# A minibinder against a bacterial DUF3303 domain-containing protein

A tryptophan stands out in the mostly helical site on this bacterial DUF3303 domain-containing protein, among leucines, lysines and glutamates. The binder, a 93-residue miniprotein, faces it with three strands and their loops.

Target sequence: MTFLISWQLYQGRLHPVLAHFSKLTEEQDKALMGPDIKLVGRWHDLVSGTGVCIVESDSIEAVTAYALKWNSEMEITVQPVVDDAMAREMGERLSL

Starting binder: GVNVTKEDLEEFKEELEELAEELEKKYGIKGFEVTVFFDEEDDSVLIMIFRGFDYVFFAEAKEDIEDWEEFKEEIYSKAEEDLTELLDELANQ

Co-folded model of the target and the binder:
Amino acid sequence: MTFLISWQLYQGRLHPVLAHFSKLTEEQDKALMGPDIKLVGRWHDLVSGTGVCIVESDSIEAVTAYALKWNSEMEITVQPVVDDAMAREMGERLSL
Amino acid sequence: GVNVTKEDLEEFKEELEELAEELEKKYGIKGFEVTVFFDEEDDSVLIMIFRGFDYVFFAEAKEDIEDWEEFKEEIYSKAEEDLTELLDELANQ
Repeated sequence: MTFLISWQLYQGRLHPVLAHFSKLTEEQDKALMGPDIKLVGRWHDLVSGTGVCIVESDSIEAVTAYALKWNSEMEITVQPVVDDAMAREMGERLSL
Repeated sequence: GVNVTKEDLEEFKEELEELAEELEKKYGIKGFEVTVFFDEEDDSVLIMIFRGFDYVFFAEAKEDIEDWEEFKEEIYSKAEEDLTELLDELANQ
């Protein structure tokens, strides 16, 4: 299952959180996510203190636990999403 | 990669969780979490102990583990040392 995770850092938290993130290695980040989450990609808007990432997981519990590790510093939303192939397939099913 | 099972990793995770709980009780400090798993992308075992936003211990094994019990003892000892050092600092602040 695929999720879009979006965040907006709380006022004044950009520089401290970015400094913290800059010290995490890729392997440490994987360890924080745990075995039930695969990162597809992450993009930062460093000017506005926002960003998005795409993760794959079959466990909403794991995704929620991961978001809870960070959401003291930022507002986070988690949305189930589909890719183009699924969207086209679902659209074809509407043609009755 | 490594020659350990998922059951071996879960057992070791529980051992490290017990270590963290014992130290938490001794110092009156809570919030340690443990992760131990096999990363299929890098063919490696990842071990991390963290508290809230920060991590306190990290280890990675990318090569075959020749002696699993010896490996566990080494990691357990390093984790105990690092956690104790952090807890001593927190308790004295």

All structures and outcomes here are computed, and none rests on experiment. Each candidate makes replacements in the working design, meaning the best binder so far.

## Ser44 to Lys

Binder Ser44, on the second strand, has no consistent target contact. With Lys, predicted binding is far better than the starting binder's, and this candidate becomes the working design. Lys44 forms a salt bridge with target Glu27, probably also offsetting the binder's nearby acidic groups.

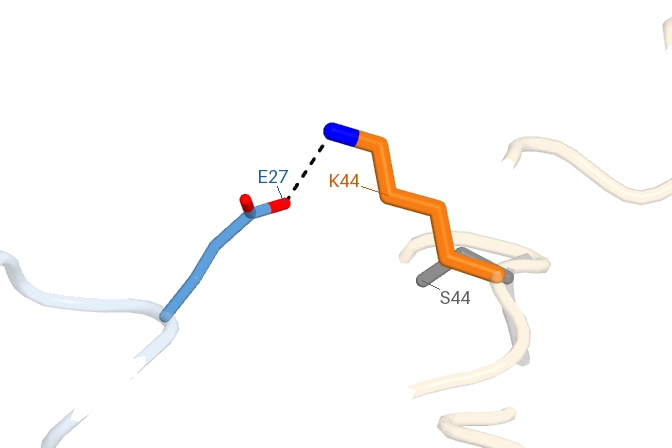
Ser44 to Lys beside target Glu27, with the old side chain gray, the new one orange and the target blue. Here and below, any dashes link polar atoms that lie close in one sampled model; the text counts only contacts that most of the models share.

## Leu46 to Trp and Phe53 to His

Second-strand Leu46 grazes target Glu27, Lys30 and Ala31, while loop residue Phe53 rests against target His20, Trp70 and Glu73. In this model, the pair appears to leave the binder far worse at binding, and is dropped. No reliable pose emerges, so crowding by Trp cannot be separated from lost Phe packing.

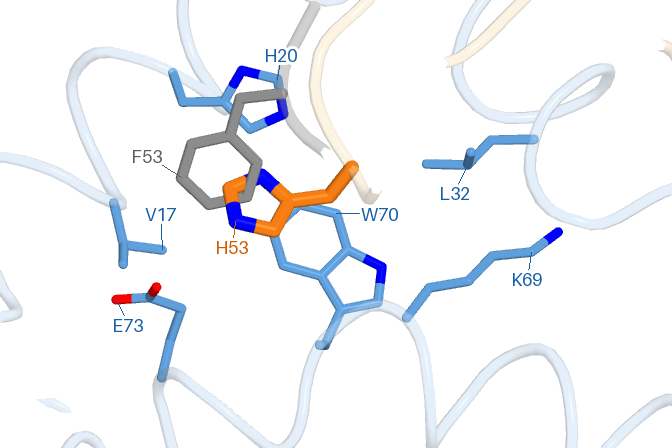
Phe53 to His near target His20, Trp70 and Glu73.

## Phe53 to Gln

Here only binder Phe53 changes, giving up its ring against target His20, Trp70 and Glu73. Taken alone, Gln is predicted to bind less tightly than the working design, so Phe stays. Gln53 still meets His20 and Trp70 but misses Glu73, suggesting that a ring covers this patch better.

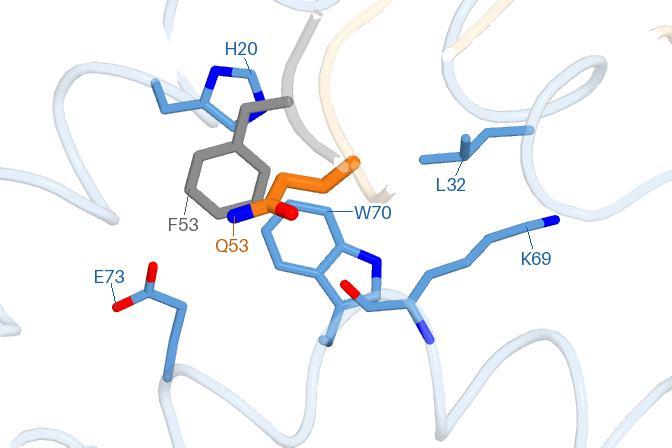
Phe53 to Gln near target His20, Trp70 and Glu73.

## Phe57 to Gln

Phe57, on the binder's third strand, lies against target Glu27, Gln28 and Ala31. If we introduce Gln, we see much looser predicted binding, and Phe is retained. The candidate has no dependable placement; a flexible polar chain may substitute poorly for a flat ring on this helix.

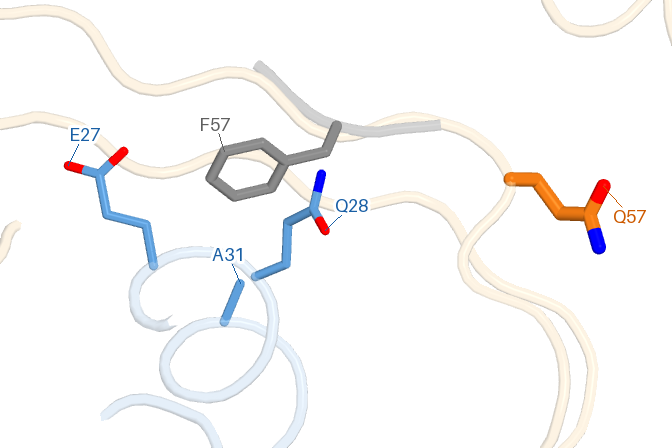
Phe57 to Gln with target Glu27, Gln28 and Ala31.

## Asp39 to Val and Tyr55 to Phe

First-strand Asp39 forms a salt bridge with target Lys30. Third-strand Tyr55 touches target Leu24 and hydrogen-bonds to target Gln28. For the modelled complex, the pair is strongly affinity-reducing and is discarded. The new contacts are uncertain, but both replacements remove a polar interaction, and either loss could matter.

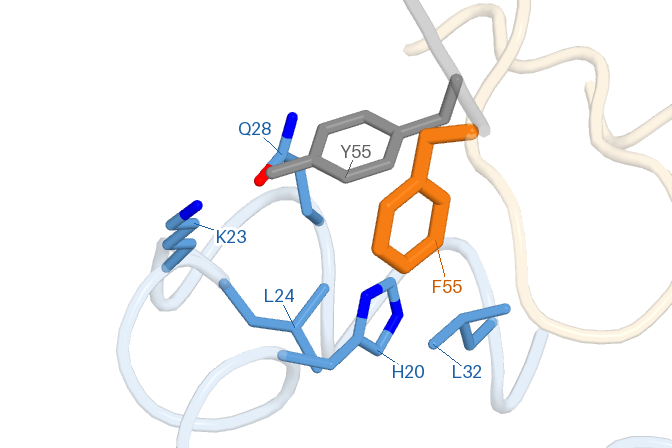
Tyr55 to Phe near target Leu24 and Gln28.

## Phe53 to Leu

Binder Phe53 spans target His20, Trp70 and Glu73. With Leu, the predicted association seems to deteriorate, and Phe stays. Like Gln, Leu reaches His20 and Trp70 but not Glu73, so hydrophobicity without the ring's size and shape is apparently insufficient.

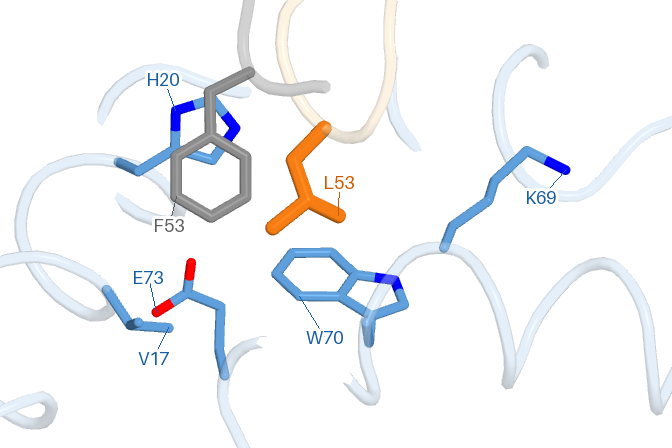
Phe53 to Leu near target His20, Trp70 and Glu73.

## Phe50 to His and Tyr55 to Asp

Second-strand Phe50 leans on target Leu32 and Lys69, and binder Tyr55 on target Leu24 and Gln28. Against the working design, the computed result is far worse, and neither replacement is kept. No trustworthy pose results. Losing hydrophobic surface at both positions is a plausible cause.

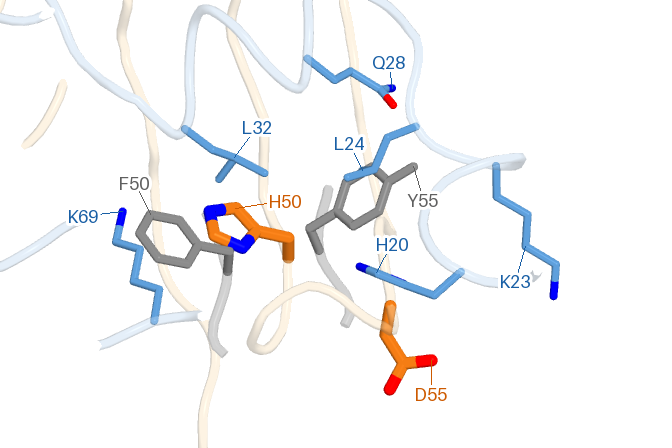
Phe50 to His and Tyr55 to Asp with target Leu24, Gln28, Leu32 and Lys69.

## Asp39 to Tyr and Glu41 to Gln

Binder Asp39 and its loop neighbor Glu41 both pair with target Lys30. In this model, the candidate appears far worse at binding and is set aside. Its position on the target is unresolved, though neutralizing both acids presumably weakens attraction to the lysine.

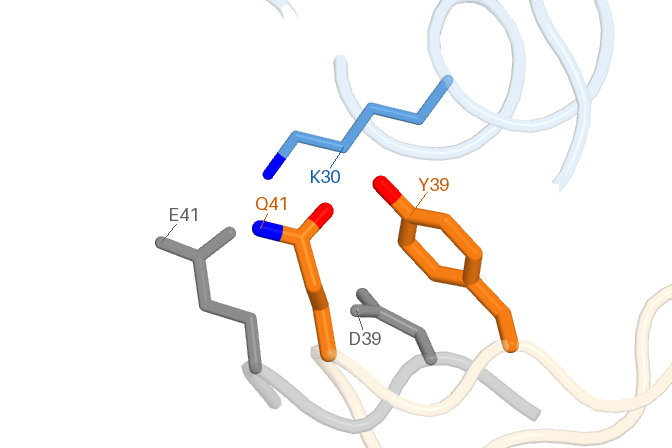
Asp39 to Tyr and Glu41 to Gln around target Lys30.

## Phe57 to Met

Binder Phe57 covers target Glu27, Gln28 and Ala31. Taken alone, Met is expected to bind far less tightly, so Phe remains. As with Gln, no convincing complex forms. Since polar and nonpolar flexible chains both fare badly, the rigid ring itself probably matters.

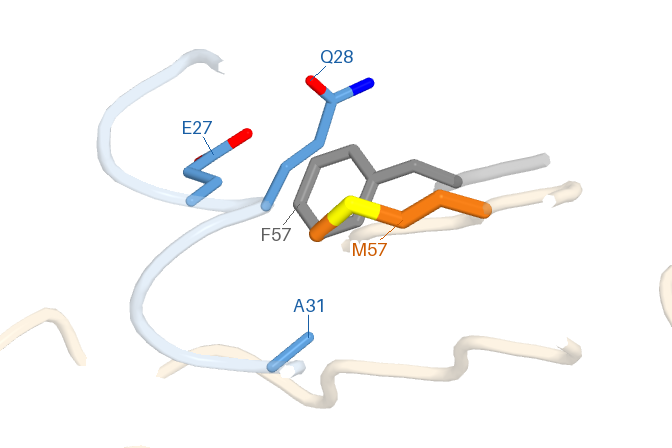
Phe57 to Met with target Glu27, Gln28 and Ala31.

## Phe37 to Tyr

First-strand Phe37 sits against target Lys30, Ala31, Gly34 and Pro35, where helix gives way to loop. If we introduce Tyr, we see much looser computed binding, and the candidate is dropped. No reliable contacts explain this; perhaps the added hydroxyl lacks room or a partner.

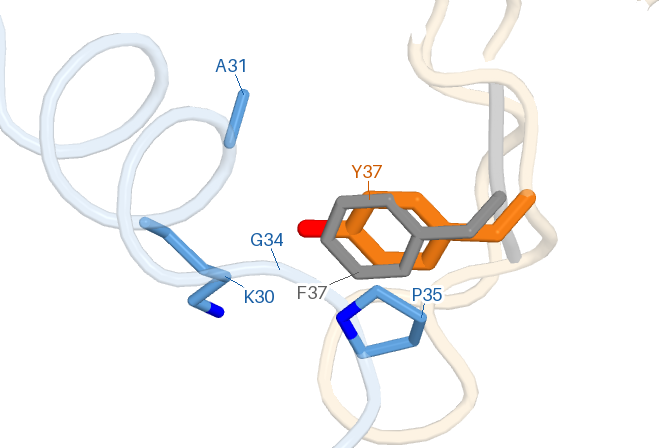
Phe37 to Tyr with target Lys30, Ala31, Gly34 and Pro35.

## Thr35 to Asn

First-strand Thr35 only brushes target Ala31. For the modelled complex, Asn is strongly affinity-enhancing and joins the working design. Asn35 hydrogen-bonds to the backbone of Ala31, probably because its amide reaches farther. Binder Glu33 also gains a salt bridge with target Lys69, and binder Leu46 settles against Ala31.

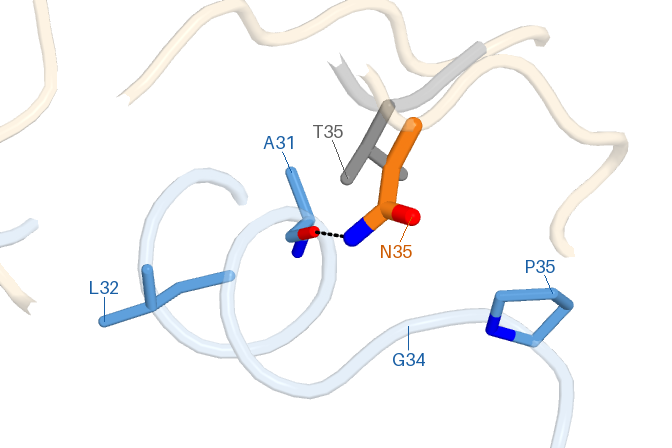
Thr35 to Asn near target Ala31 and Gly34.

## Glu41 to Leu and Met48 to Tyr

Binder Glu41 pairs with target Lys30, and second-strand Met48 nestles against target Gln28, Ala31 and Leu32. With these replacements, the predicted association seems to deteriorate sharply, and neither is kept. Without a dependable pose, lost charge and excess bulk both remain possible causes.

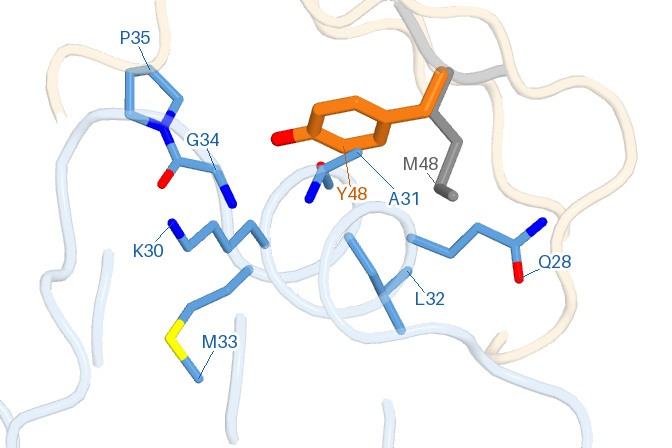
Met48 to Tyr near target Gln28, Ala31 and Leu32.

## Glu41 to Asp

This replacement shortens binder Glu41, a salt-bridge partner of target Lys30. Against the working design, predicted binding is about equivalent, and Glu stays. Asp41 preserves the bridge, suggesting that charge matters more than length here. Elsewhere, binder Glu33 loses its bridge to target Lys69 and binder Glu60 its packing against target Glu27, without evident cost.

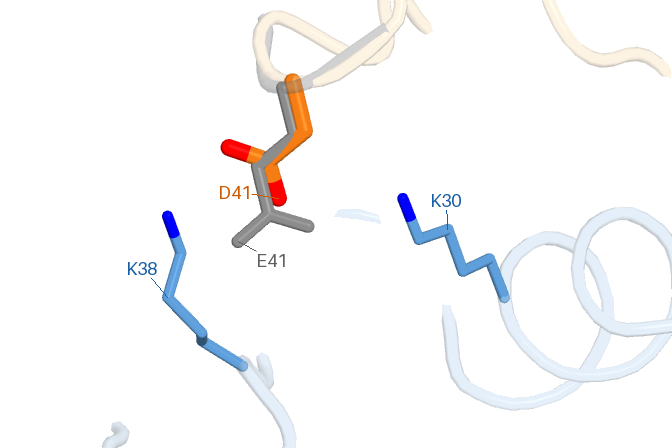
Glu41 to Asp with target Lys30 and Lys38.

## Tyr55 to Phe

Binder Tyr55 lies against target Leu24 and Gln28, hydrogen-bonding to the latter. In this model, Phe appears to leave the binder worse at binding, so Tyr stays. The ring contacts survive but the hydrogen bond goes, which likely explains the decline. Binder Glu33, Asp39 and Glu60 also lose contacts.

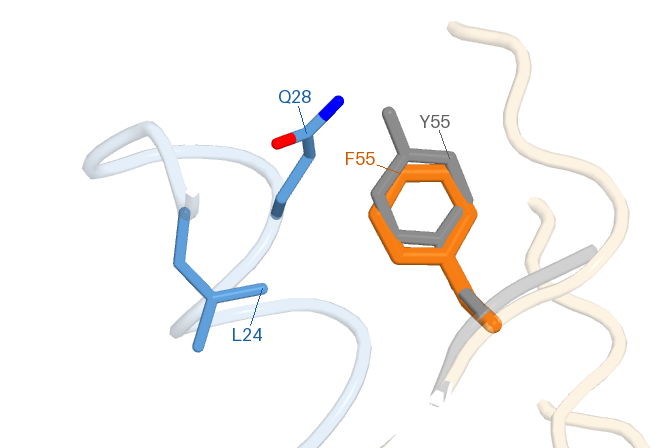
Tyr55 to Phe with target Leu24 and Gln28.

## Glu33 to Asp and Phe50 to Asp

First-strand Glu33 bridges to target Lys69, while binder Phe50 touches that lysine and target Leu32. Taken together, the replacements are predicted to tighten binding, and both enter the working design. Each aspartate forms a salt bridge with Lys69, and Asp50 still touches Leu32. Better charge matching is a likely reason, though neither replacement can be credited alone. Other contacts shift too: binder Phe53 gains target Val17, while hydrogen bonds to target His20 disappear.

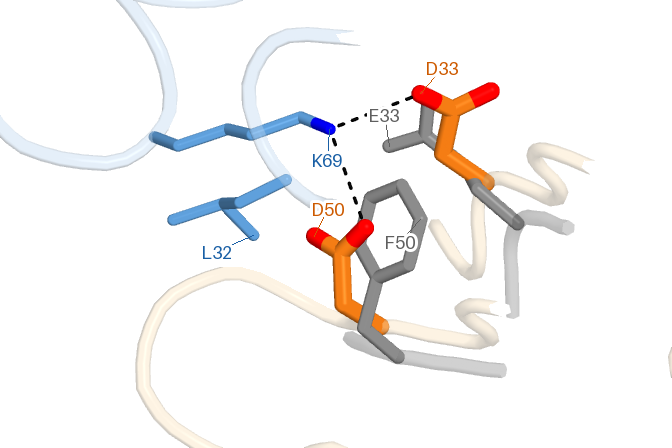
Glu33 to Asp and Phe50 to Asp with target Leu32 and Lys69.

## Glu41 to Ala and Asp50 to Met

Binder Glu41 and Asp50 pair with target Lys30 and Lys69, respectively. If we introduce Ala and Met, we see much looser predicted binding, and the working design stands. No reliable pose is found. Removing an acidic partner from each lysine may be responsible, in unknown proportions.

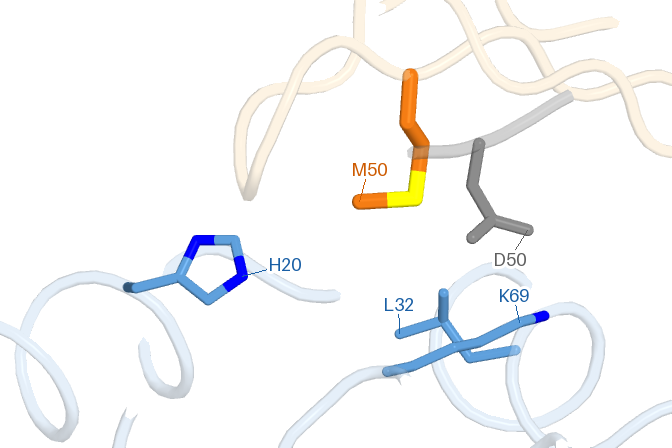
Asp50 to Met near target Leu32 and Lys69.

## The resulting design

The best design carries Glu33 to Asp, Thr35 to Asn, Ser44 to Lys and Phe50 to Asp. Its interface is confidently modelled, and its predicted binding is far better than the starting binder's.

Final binder: GVNVTKEDLEEFKEELEELAEELEKKYGIKGFDVNVFFDEEDDKVLIMIDRGFDYVFFAEAKEDIEDWEEFKEEIYSKAEEDLTELLDELANQ

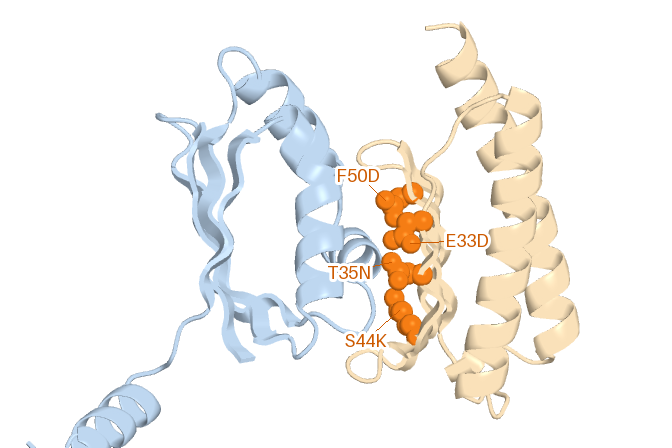
The whole final complex, with the target pale blue, the binder pale orange and side chains that differ from the start as orange spheres.

## What this target wants

The predictions favor close packing along the target helix bearing Gln28 and Ala31, bordered by matched charges. On the binder, that means Phe at 37 and 57, Tyr55 to hydrogen-bond with target Gln28, and Asn35 to reach the backbone of target Ala31. Binder Phe53 covers the neighboring patch around target Trp70. The favored charges are Lys44 opposite target Glu27, acids at 39 and 41 opposite target Lys30, and aspartates at 33 and 50 opposite target Lys69.

The predictions disfavor trading the binder's rings at 53 or 57 for nonaromatic chains, adding a hydroxyl at 37, or removing the one at 55. Neutralizing the lysine-facing acids or enlarging binder Leu46 or Met48 also looks risky, although that evidence comes only from paired replacements.